# Substitutions in a minibinder against an MPN domain-containing protein

The target is an MPN domain-containing protein from Oxalobacteraceae, possibly a single domain of it.

Target sequence: MCRRQEEDAIISEALAILRRRTSRASYKRANSPTEVRRLLMLTYGAAEKEHFGILWLDVKNRIIKREILFTGTLASCSVYPREVVKAGLALNASGCILFHNHPSGMAEPSEADRLLTRHITQALGLVDMRVLDHIIVTGELAYSFAEHGEL

Starting binder: FFDEEELTEEELEYKEQLQEILEVAEVIVEQMAKAGGKFNKVKVKFILREMREPRERILEGEDPEEAIEELKEYLRELLREYKKSRRQ

The two are predicted to dock like this:
């Protein structure tokens, strides 16, 4: 029993690593808003923990990096705009897409989501980096800030 | 008894914008230093010194919108110096 549980945990971790590596390749091939939303729903939609992340884009809006900024209970004090600016500058990014999932299954943004989006957008704007969208995903739904005129 | 005045929403917003601009300037300078020190240190020091006058105008409430736009232009100058240092 204990050896079986340890083996199952190792196999599960290995599969998670392989899934993350495969997902990275899929995001680099993505070239449309619809495909990006589909990939985010597949990757994070059913996740039990909240993940808040960023897709960094080059000047041709190609995804150059997917980065998780926060995992667990979302608190706006856990994502610091100066660290986001620092990461974008180091990557020579032109812009980004913000994303996160709601384990609750409710895709609409919270007040905290809107505030954090505004702060990140303002900070990146100071260095000429555009936030193209913020996408919230659940197991069945996706919400786009841009489609709702909230950017 | 309100000798110390509670900041208006507008005054608070300008001071928050100032703080954000100064933090971003610090980040740009930090990134330039990490690029191996091949940036124009004299020009960067000059830009940072020139930012003091509009900063003071914002703190004193003297044409803060214009002063914020001046600070943003200095920030763009810092960003241009950073981009130059990265190409080297």
């Amino acid at each position: 029993m204990c050896r079986r549980q340890e083996e199952d945990a190792i196999i599960s971790e290995a599969l998670a690593i392989l899934r993350r590596r495969t997902s990275r390749a899929s995001y680099k091939r993505a070239n449309s808003p619809t495909e990006v939303r589909r990939l985010l729903m597949l990757t994070y939609g059913a996740a039990e923990k909240e993940h808040f992340g960023i897709l960094w884009l080059d000047v041709k809006n190609r995804i150059i990096k997917r980065e998780i900024l926060f995992t667990g209970t979302l608190a706006s004090c856990s994502v610091y705009p100066r660290e986001v600016v620092k990461a974008g500058l180091a990557l020579n990014a032109s812009g980004c897409i913000l994303f996160h999932n709601h384990p609750s299954g409710m895709a609409e943004p919270s007040e905290a989501d809107r505030l954090l989006t505004r702060h990140i957008t303002q900070a990146l704007g100071l260095v000429d980096m555009r936030v193209l969208d913020h996408i919230i995903v659940t197991g069945e739904l996706a919400y786009s800030f841009a489609e709702h005129g909230e950017l | 008894f309100f000798d110390e005045e509670e900041l208006t929403e507008e005054e608070l917003e300008y001071k928050e914008q100032l703080q954000e601009i100064l933090e971003v300037a610090e980040v740009i300078v930090e990134q330039m230093a990490k690029a191996g020190g091949k940036f124009n240190k004299v020009k960067v020091k000059f830009i940072l010194r020139e930012m003091r006058e509009p900063r003071e105008r914002i703190l004193e409430g003297e044409d803060p919108e214009e002063a914020i736009e001046e600070l943003k232009e200095y920030l763009r100058e810092l960003l241009r110096e950073y981009k130059k240092s990265r190409r080297q």

All structures and binding effects described here are computed predictions, not measurements.

## Step 1: E30M

Binder Glu30, in helix 1, forms a salt bridge with target Arg82. What happens when methionine takes its place?

Result: Predicted binding is much weaker, so the starting design remains the current lead. The variant has no reliable placement on the target. Methionine is uncharged, and losing the salt bridge is the likely cost.

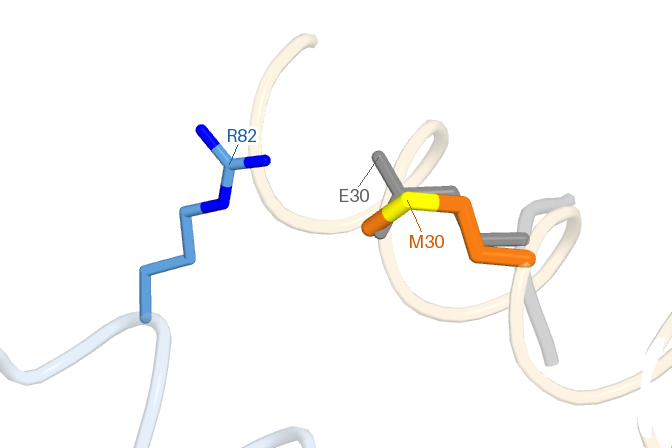
E30M beside target Arg82, with the old side chain in gray, the new one in orange and the target in blue. In every panel, a dashed line is a polar contact in that particular model; only those that persist from model to model count as bonds in the text.

## Step 2: I21L, E30R and Q31S

In helix 1, binder Ile21 rests against target Leu126, Glu30 pairs with target Arg82, and Gln31 lies on target Leu89. How do leucine, arginine and serine compare?

Result: The variant is predicted to bind worse and is set aside. Its position is uncertain. Arginine cannot replace an acid opposite Arg82, but any of the three substitutions could contribute.

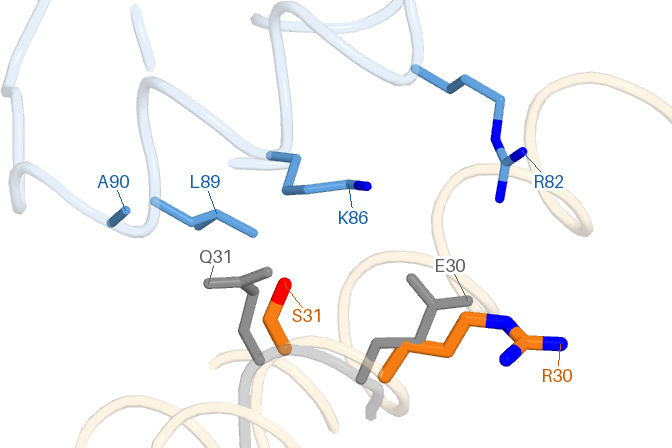
Q31S and E30R with target Arg82, Lys86, Leu89 and Ala90.

## Step 3: Y82R

Binder Tyr82, in helix 3, lies against target Leu89 and hydrogen-bonds to its backbone. Can arginine do this job?

Result: The substitution is predicted to be very harmful, and no dependable pose emerges. Arginine can donate hydrogen bonds, but it probably cannot cover a leucine as the aromatic ring does.

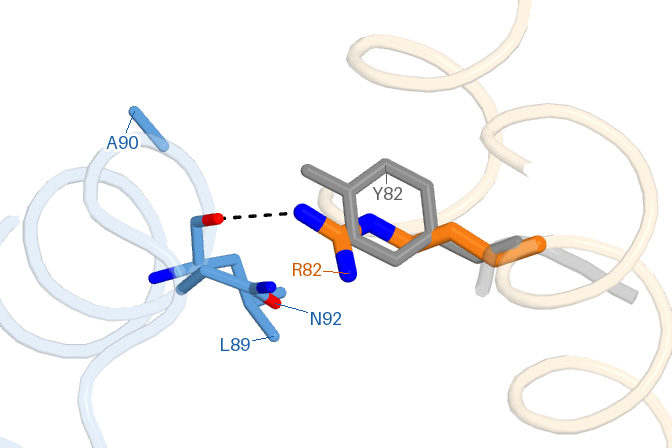
Y82R with target Leu89, Ala90 and Asn92.

## Step 4: R86E

Binder Arg86, also in helix 3, hydrogen-bonds to the backbone of target Leu89 and touches target Asn92. What does reversing its charge do?

Result: The reversal is computed to be strongly unfavorable and leaves the binding mode unresolved. Arginine probably donates its hydrogen bond to a backbone carbonyl, which a charged glutamate cannot do.

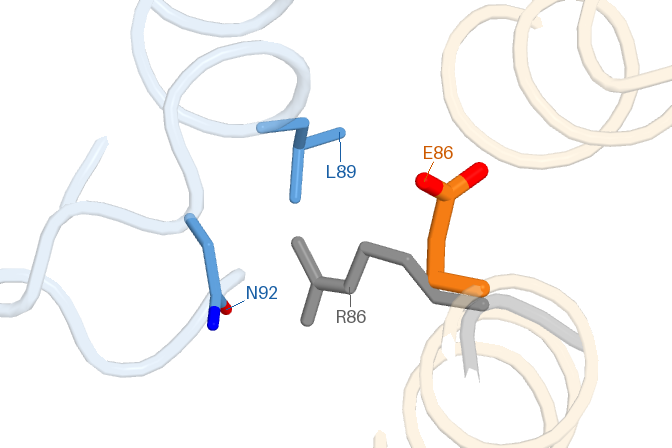
R86E with target Leu89 and Asn92.

## Step 5: I28L, Q31R and K84R

Binder Ile28 contacts target Val127 and Gln31 contacts target Leu89, while Lys84 in helix 3 has no lasting partner on the target. How does the binder fare with leucine at 28 and arginine at the other two?

Result: This combination is far inferior by the score, with no trustworthy pose. The two interface substitutions are the likelier causes, though their effects cannot be separated here.

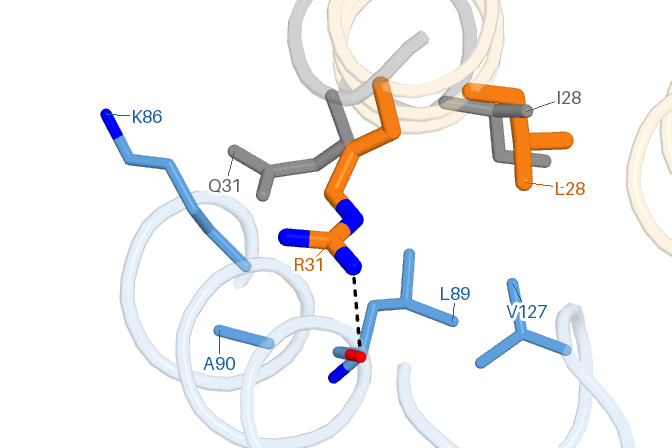
Q31R and I28L with target Lys86, Leu89, Ala90 and Val127.

## Step 6: I21G, V27I and Q31E

Binder Ile21 meets target Leu126, Val27 nestles against target Arg82, Val85 and Lys86, and Gln31 meets target Leu89. What follows from glycine, isoleucine and glutamate?

Result: The variant is predicted to bind much worse and cannot be placed with confidence. Glycine removes a side chain and tends to loosen helices, while isoleucine may crowd its site. Neither explanation is tested alone.

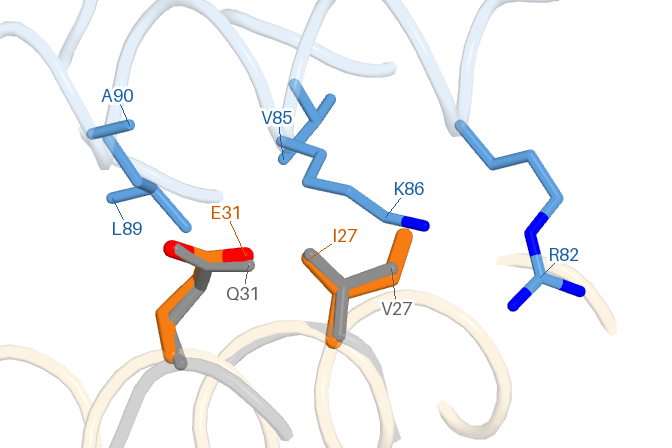
V27I and Q31E with target Arg82, Val85, Lys86, Leu89 and Ala90.

## Step 7: I28A, L75F and L79N

Binder Ile28 touches target Val127. From helix 3, Leu75 touches target Leu126, and Leu79 touches target Val127 and Asp128. What if they become alanine, phenylalanine and asparagine?

Result: Together they are predicted to be very harmful, and the pose is in doubt. Alanine and asparagine both take hydrophobic surface away from Val127, a plausible cause, although phenylalanine may also fit poorly.

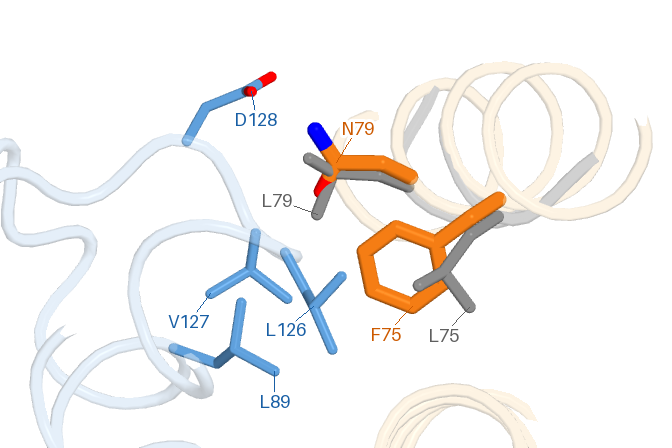
L79N and L75F, overlaid on the earlier pose, with target Leu89, Leu126, Val127 and Asp128.

## Step 8: E20K, Q31W and R86K

Binder Glu20, in helix 1, lies along target Gln122, Ala123 and Leu126 and hydrogen-bonds to the Ala123 backbone. Gln31 touches target Leu89, while Arg86 bonds to that residue's backbone and touches target Asn92. How do lysine, tryptophan and lysine perform?

Result: Predicted binding is far weaker, without a settled pose. Two hydrogen-bonding residues change as a bulky ring arrives, so the loss cannot be assigned to any one substitution.

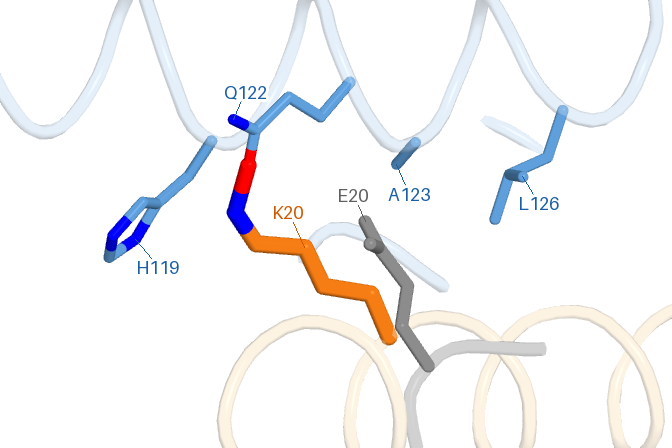
E20K with target His119, Gln122, Ala123 and Leu126.

## Step 9: I28F

Binder Ile28, in helix 1, sits against target Val127. How does a larger hydrophobic residue fare there?

Result: Phenylalanine is computed to be highly unfavorable, and its contacts cannot be read reliably. Since the position stays nonpolar, shape is the likely problem: a rigid ring may not fit where isoleucine does.

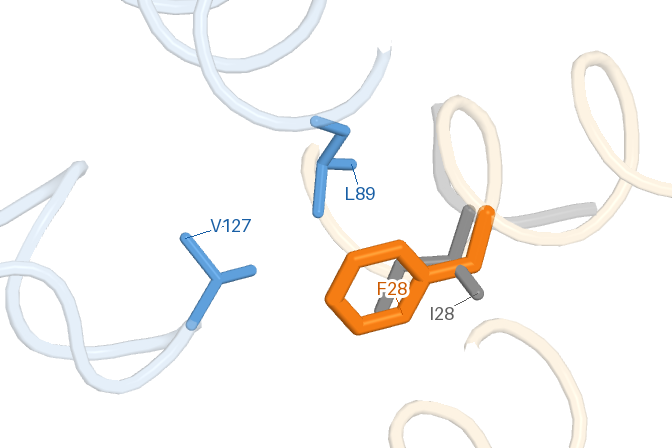
I28F, overlaid on the earlier pose, with target Leu89 and Val127.

## Step 10: E30K

What happens when lysine replaces binder Glu30, the salt-bridge partner of target Arg82?

Result: The variant is inferior by the score and has no convincing pose. Every replacement at position 30 removes the acid, which probably explains their shared direction. The contacts do not explain why positively charged lysine costs less than neutral methionine.

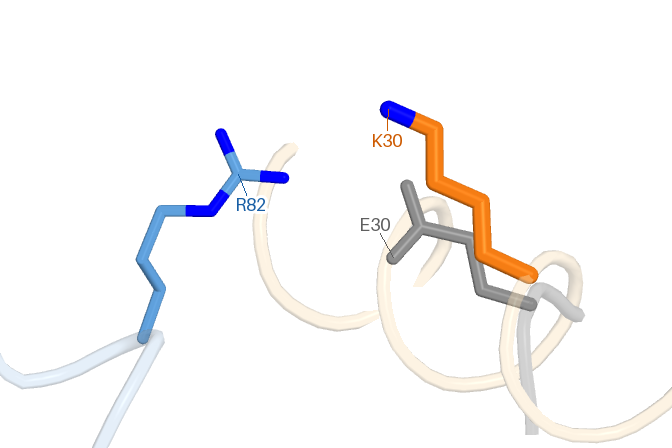
E30K beside target Arg82.

## Step 11: L79V

Binder Leu79 reaches target Val127 and the loop residue Asp128. What is the effect of the shorter valine?

Result: The design is predicted to bind far worse, and its placement is unclear. Valine may fall short of the target, and its branching near the backbone suits a helix less well.

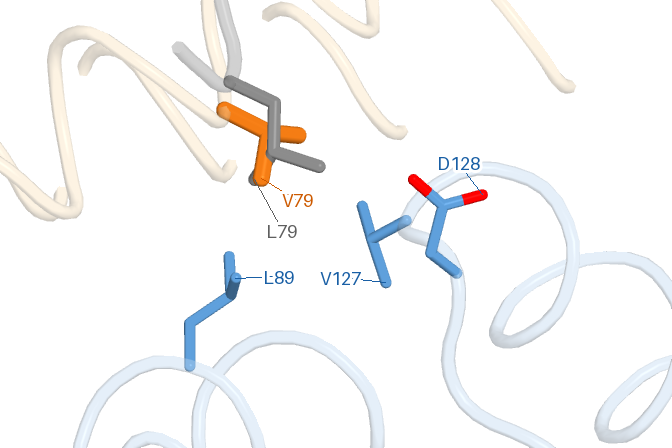
L79V with target Leu89, Val127 and Asp128.

## Step 12: L79A

Alanine is smaller still but favors helices. How does it do in place of binder Leu79, against target Val127 and Asp128?

Result: It too is predicted to be very harmful, again with no firm pose. This suggests that lost reach and contact area matter more here than helix preference.

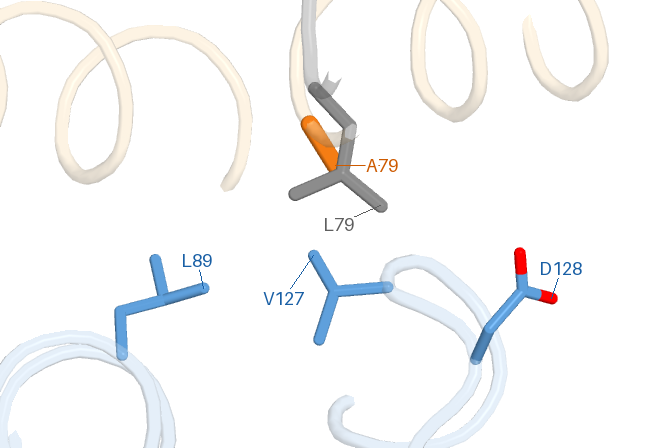
L79A with target Leu89, Val127 and Asp128.

## Step 13: I28K

Can the long, flexible chain of lysine take over from binder Ile28 against target Val127?

Result: Predicted binding is much weaker, and the complex is poorly defined. Burying a charge beside valine is probably costly. Taken with phenylalanine, this suggests that the site needs both nonpolar character and a particular shape.

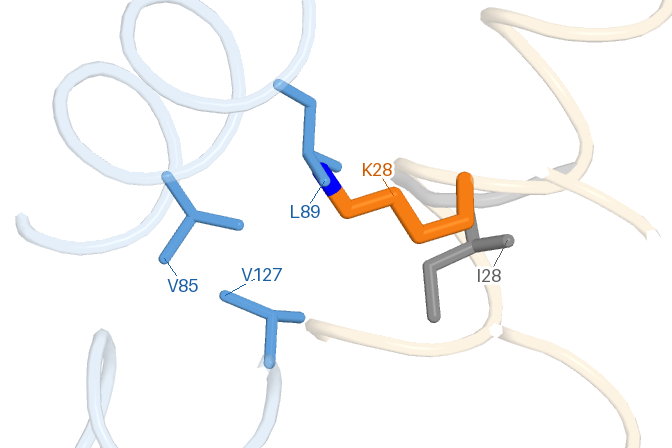
I28K, overlaid on the earlier pose, with target Val85, Leu89 and Val127.

## Step 14: E5D

Binder Glu5 lies in a loop and makes no sustained contact with the target. What does shortening it to aspartate do?

Result: The substitution is predicted to be helpful, and this variant replaces the starting design as the current lead. Asp5 also has no lasting target partner, so the contacts do not explain the gain.

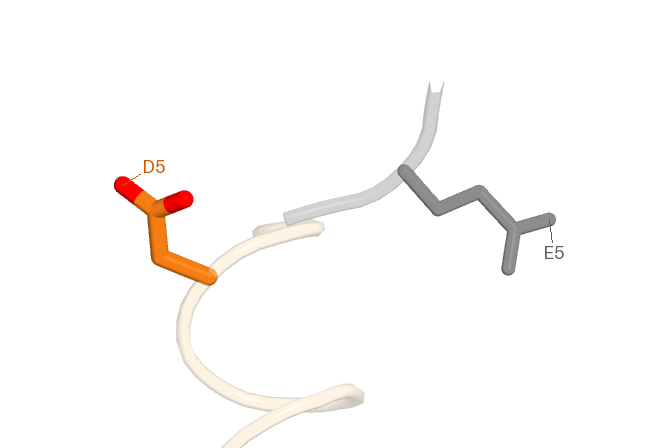
E5D, with the old binder overlaid on the new pose and no target residue near enough to draw.

## Step 15: Q31R

In the current lead, binder Gln31 lies against target Lys86 and Leu89. What does arginine do here on its own?

Result: It is computed to be strongly unfavorable, gives no reliable pose and is dropped. A longer, positive side chain may be repelled by Lys86. Combinations containing serine, glutamate or tryptophan here also lose ground, so glutamine's size and neutrality may both matter.

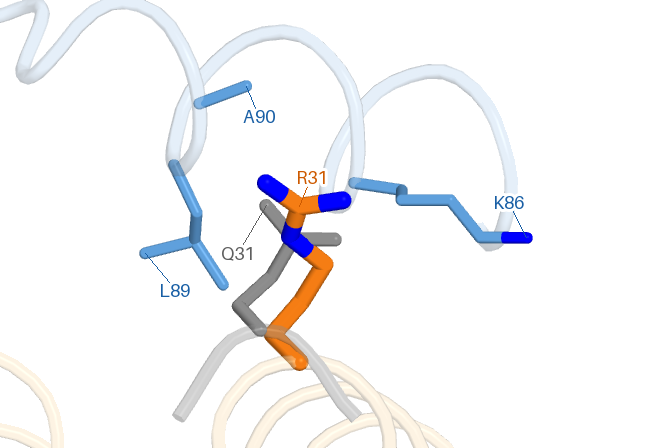
Q31R with target Lys86, Leu89 and Ala90.

## Step 16: K72W, L75M and L79W

Along helix 3, binder Lys72 and Leu75 touch target Leu126, and Leu79 touches target Val127 and Asp128. What comes of tryptophan, methionine and tryptophan?

Result: The variant is predicted to bind worse, so the current lead stands. Trp72 contacts target Ala123 and Leu126, and Met75 stays on Leu126. Trp79 covers target Leu89, Leu126 and Val127 and hydrogen-bonds to Asp128.

The binder also shifts. Its Glu23 and Val24 now meet target Arg82, the glutamate through a salt bridge, while its Glu20 loses Leu126 and Ala123, including the backbone hydrogen bond. The added bulk may force a poorer overall fit despite the new contacts.

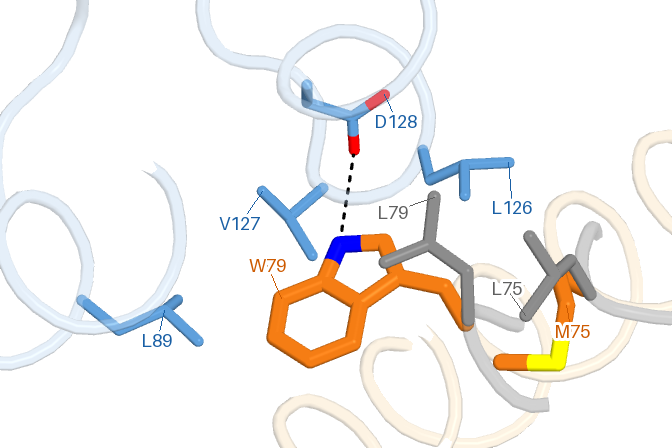
L79W and L75M, with the old binder overlaid on the new pose, near target Leu89, Leu126, Val127 and Asp128.

## Step 17: E26W

Binder Glu26, in helix 1 of the current lead, also forms a salt bridge with target Arg82. How does tryptophan compare?

Result: The variant is far inferior by the score, with an uncertain binding mode, and is discarded. Tryptophan can stack against arginine, but here that apparently does not make up for the lost charge pair.

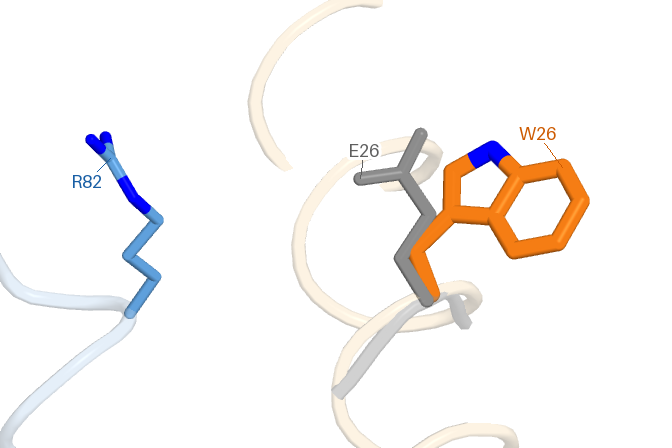
E26W beside target Arg82.

## Step 18: E16Q, E20V and L79Y

Binder Glu16, in helix 1, has no regular target contact. Glu20 touches target Ala123 and Leu126 and bonds to the Ala123 backbone, while Leu79 meets target Val127 and Asp128. How do glutamine, valine and tyrosine fare together?

Result: Predicted binding is stronger, and all three substitutions join E5D in the current lead. Gln16 grazes target His119. Val20 rests on Ala123 without the old hydrogen bond, and binder Val24 now reaches Ala123 too. Tyr79 keeps leucine's contacts and adds a hydrogen bond to the Val127 backbone, while binder Arg86 loses one to the backbone of target Ala90.

Nonpolar cover for Ala123 and the tyrosine's added bond are plausible reasons, but no substitution can be credited alone.

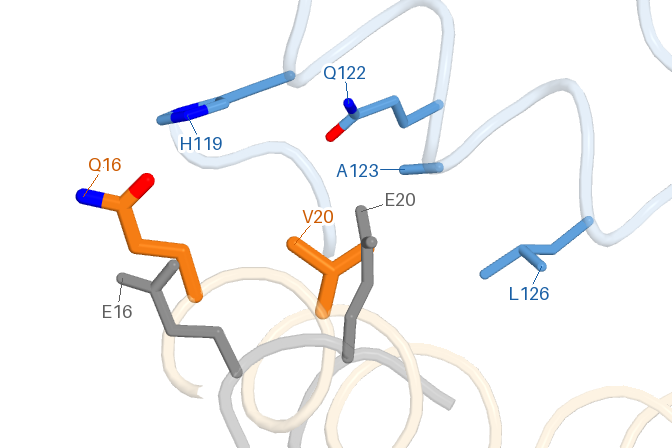
E20V and E16Q with target His119, Gln122, Ala123 and Leu126.

## Step 19: E23M

Binder Glu23, in helix 1, only brushes target Arg82. What happens with methionine here?

Result: The substitution is computed to be favorable and is kept in the current lead. Met23 settles against target Pro81 and Arg82. Binder Tyr79 also gains contact with target Leu89, and binder Arg86 regains its bond to the Ala90 backbone.

Methionine likely suits the proline ring and the hydrocarbon part of the arginine. Unlike Glu26 and Glu30, this glutamate has no salt bridge to lose in the design it comes from.

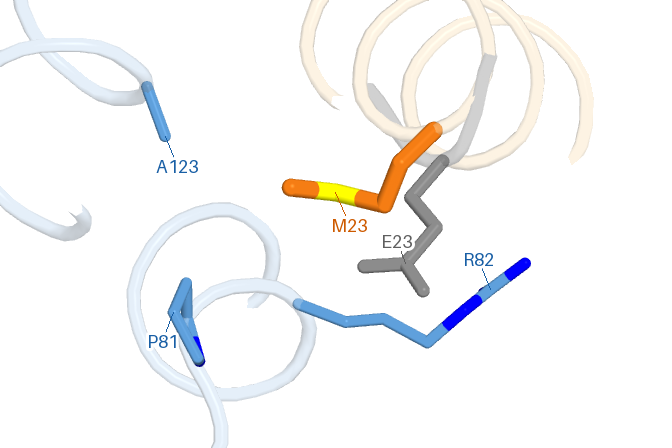
E23M with target Pro81, Arg82 and Ala123.

## The final design

The best design overall carries E5D, E16Q, E20V, E23M and L79Y. It is predicted to bind far better than the starting design, with a confidently modelled interface.

Final binder: FFDEDELTEEELEYKQQLQVILMVAEVIVEQMAKAGGKFNKVKVKFILREMREPRERILEGEDPEEAIEELKEYLRELYREYKKSRRQ

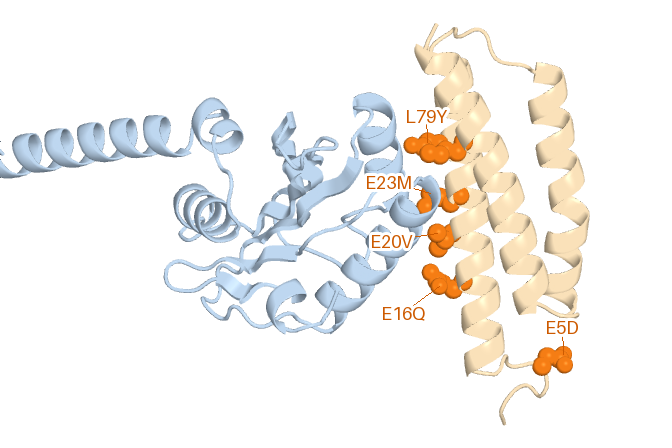
The final complex, with the target in pale blue, the binder in pale orange and the changed side chains as orange spheres.

## What this target wants from a binder

The predictions favor nonpolar cover for target Ala123, Leu126 and Val127, supplied by binder Val20, Ile21, Val24, Ile28, Leu75 and Tyr79, with Lys72 also against Leu126. Position 28 does best as isoleucine. Position 79 appears to need reach, and tyrosine adds a backbone hydrogen bond, though it is tested only in combination.

Around target Arg82, the predictions favor acids at binder positions 26 and 30, with methionine at 23 and valine at 27 alongside. At target Leu89, they favor neutral Gln31 together with binder Tyr82 and Arg86, both of which hydrogen-bond to the target's backbone. Binder Gln16 adds a hydrogen bond to target Gln122 in the final model.

The changes to avoid, by these predictions, are removing either salt bridge, shrinking position 79, putting a ring or a positive charge at 28, placing arginine at 31 or 82, and reversing the charge at 86. Loading helix 3 with several bulky residues at once is also disfavored, even though it adds contacts.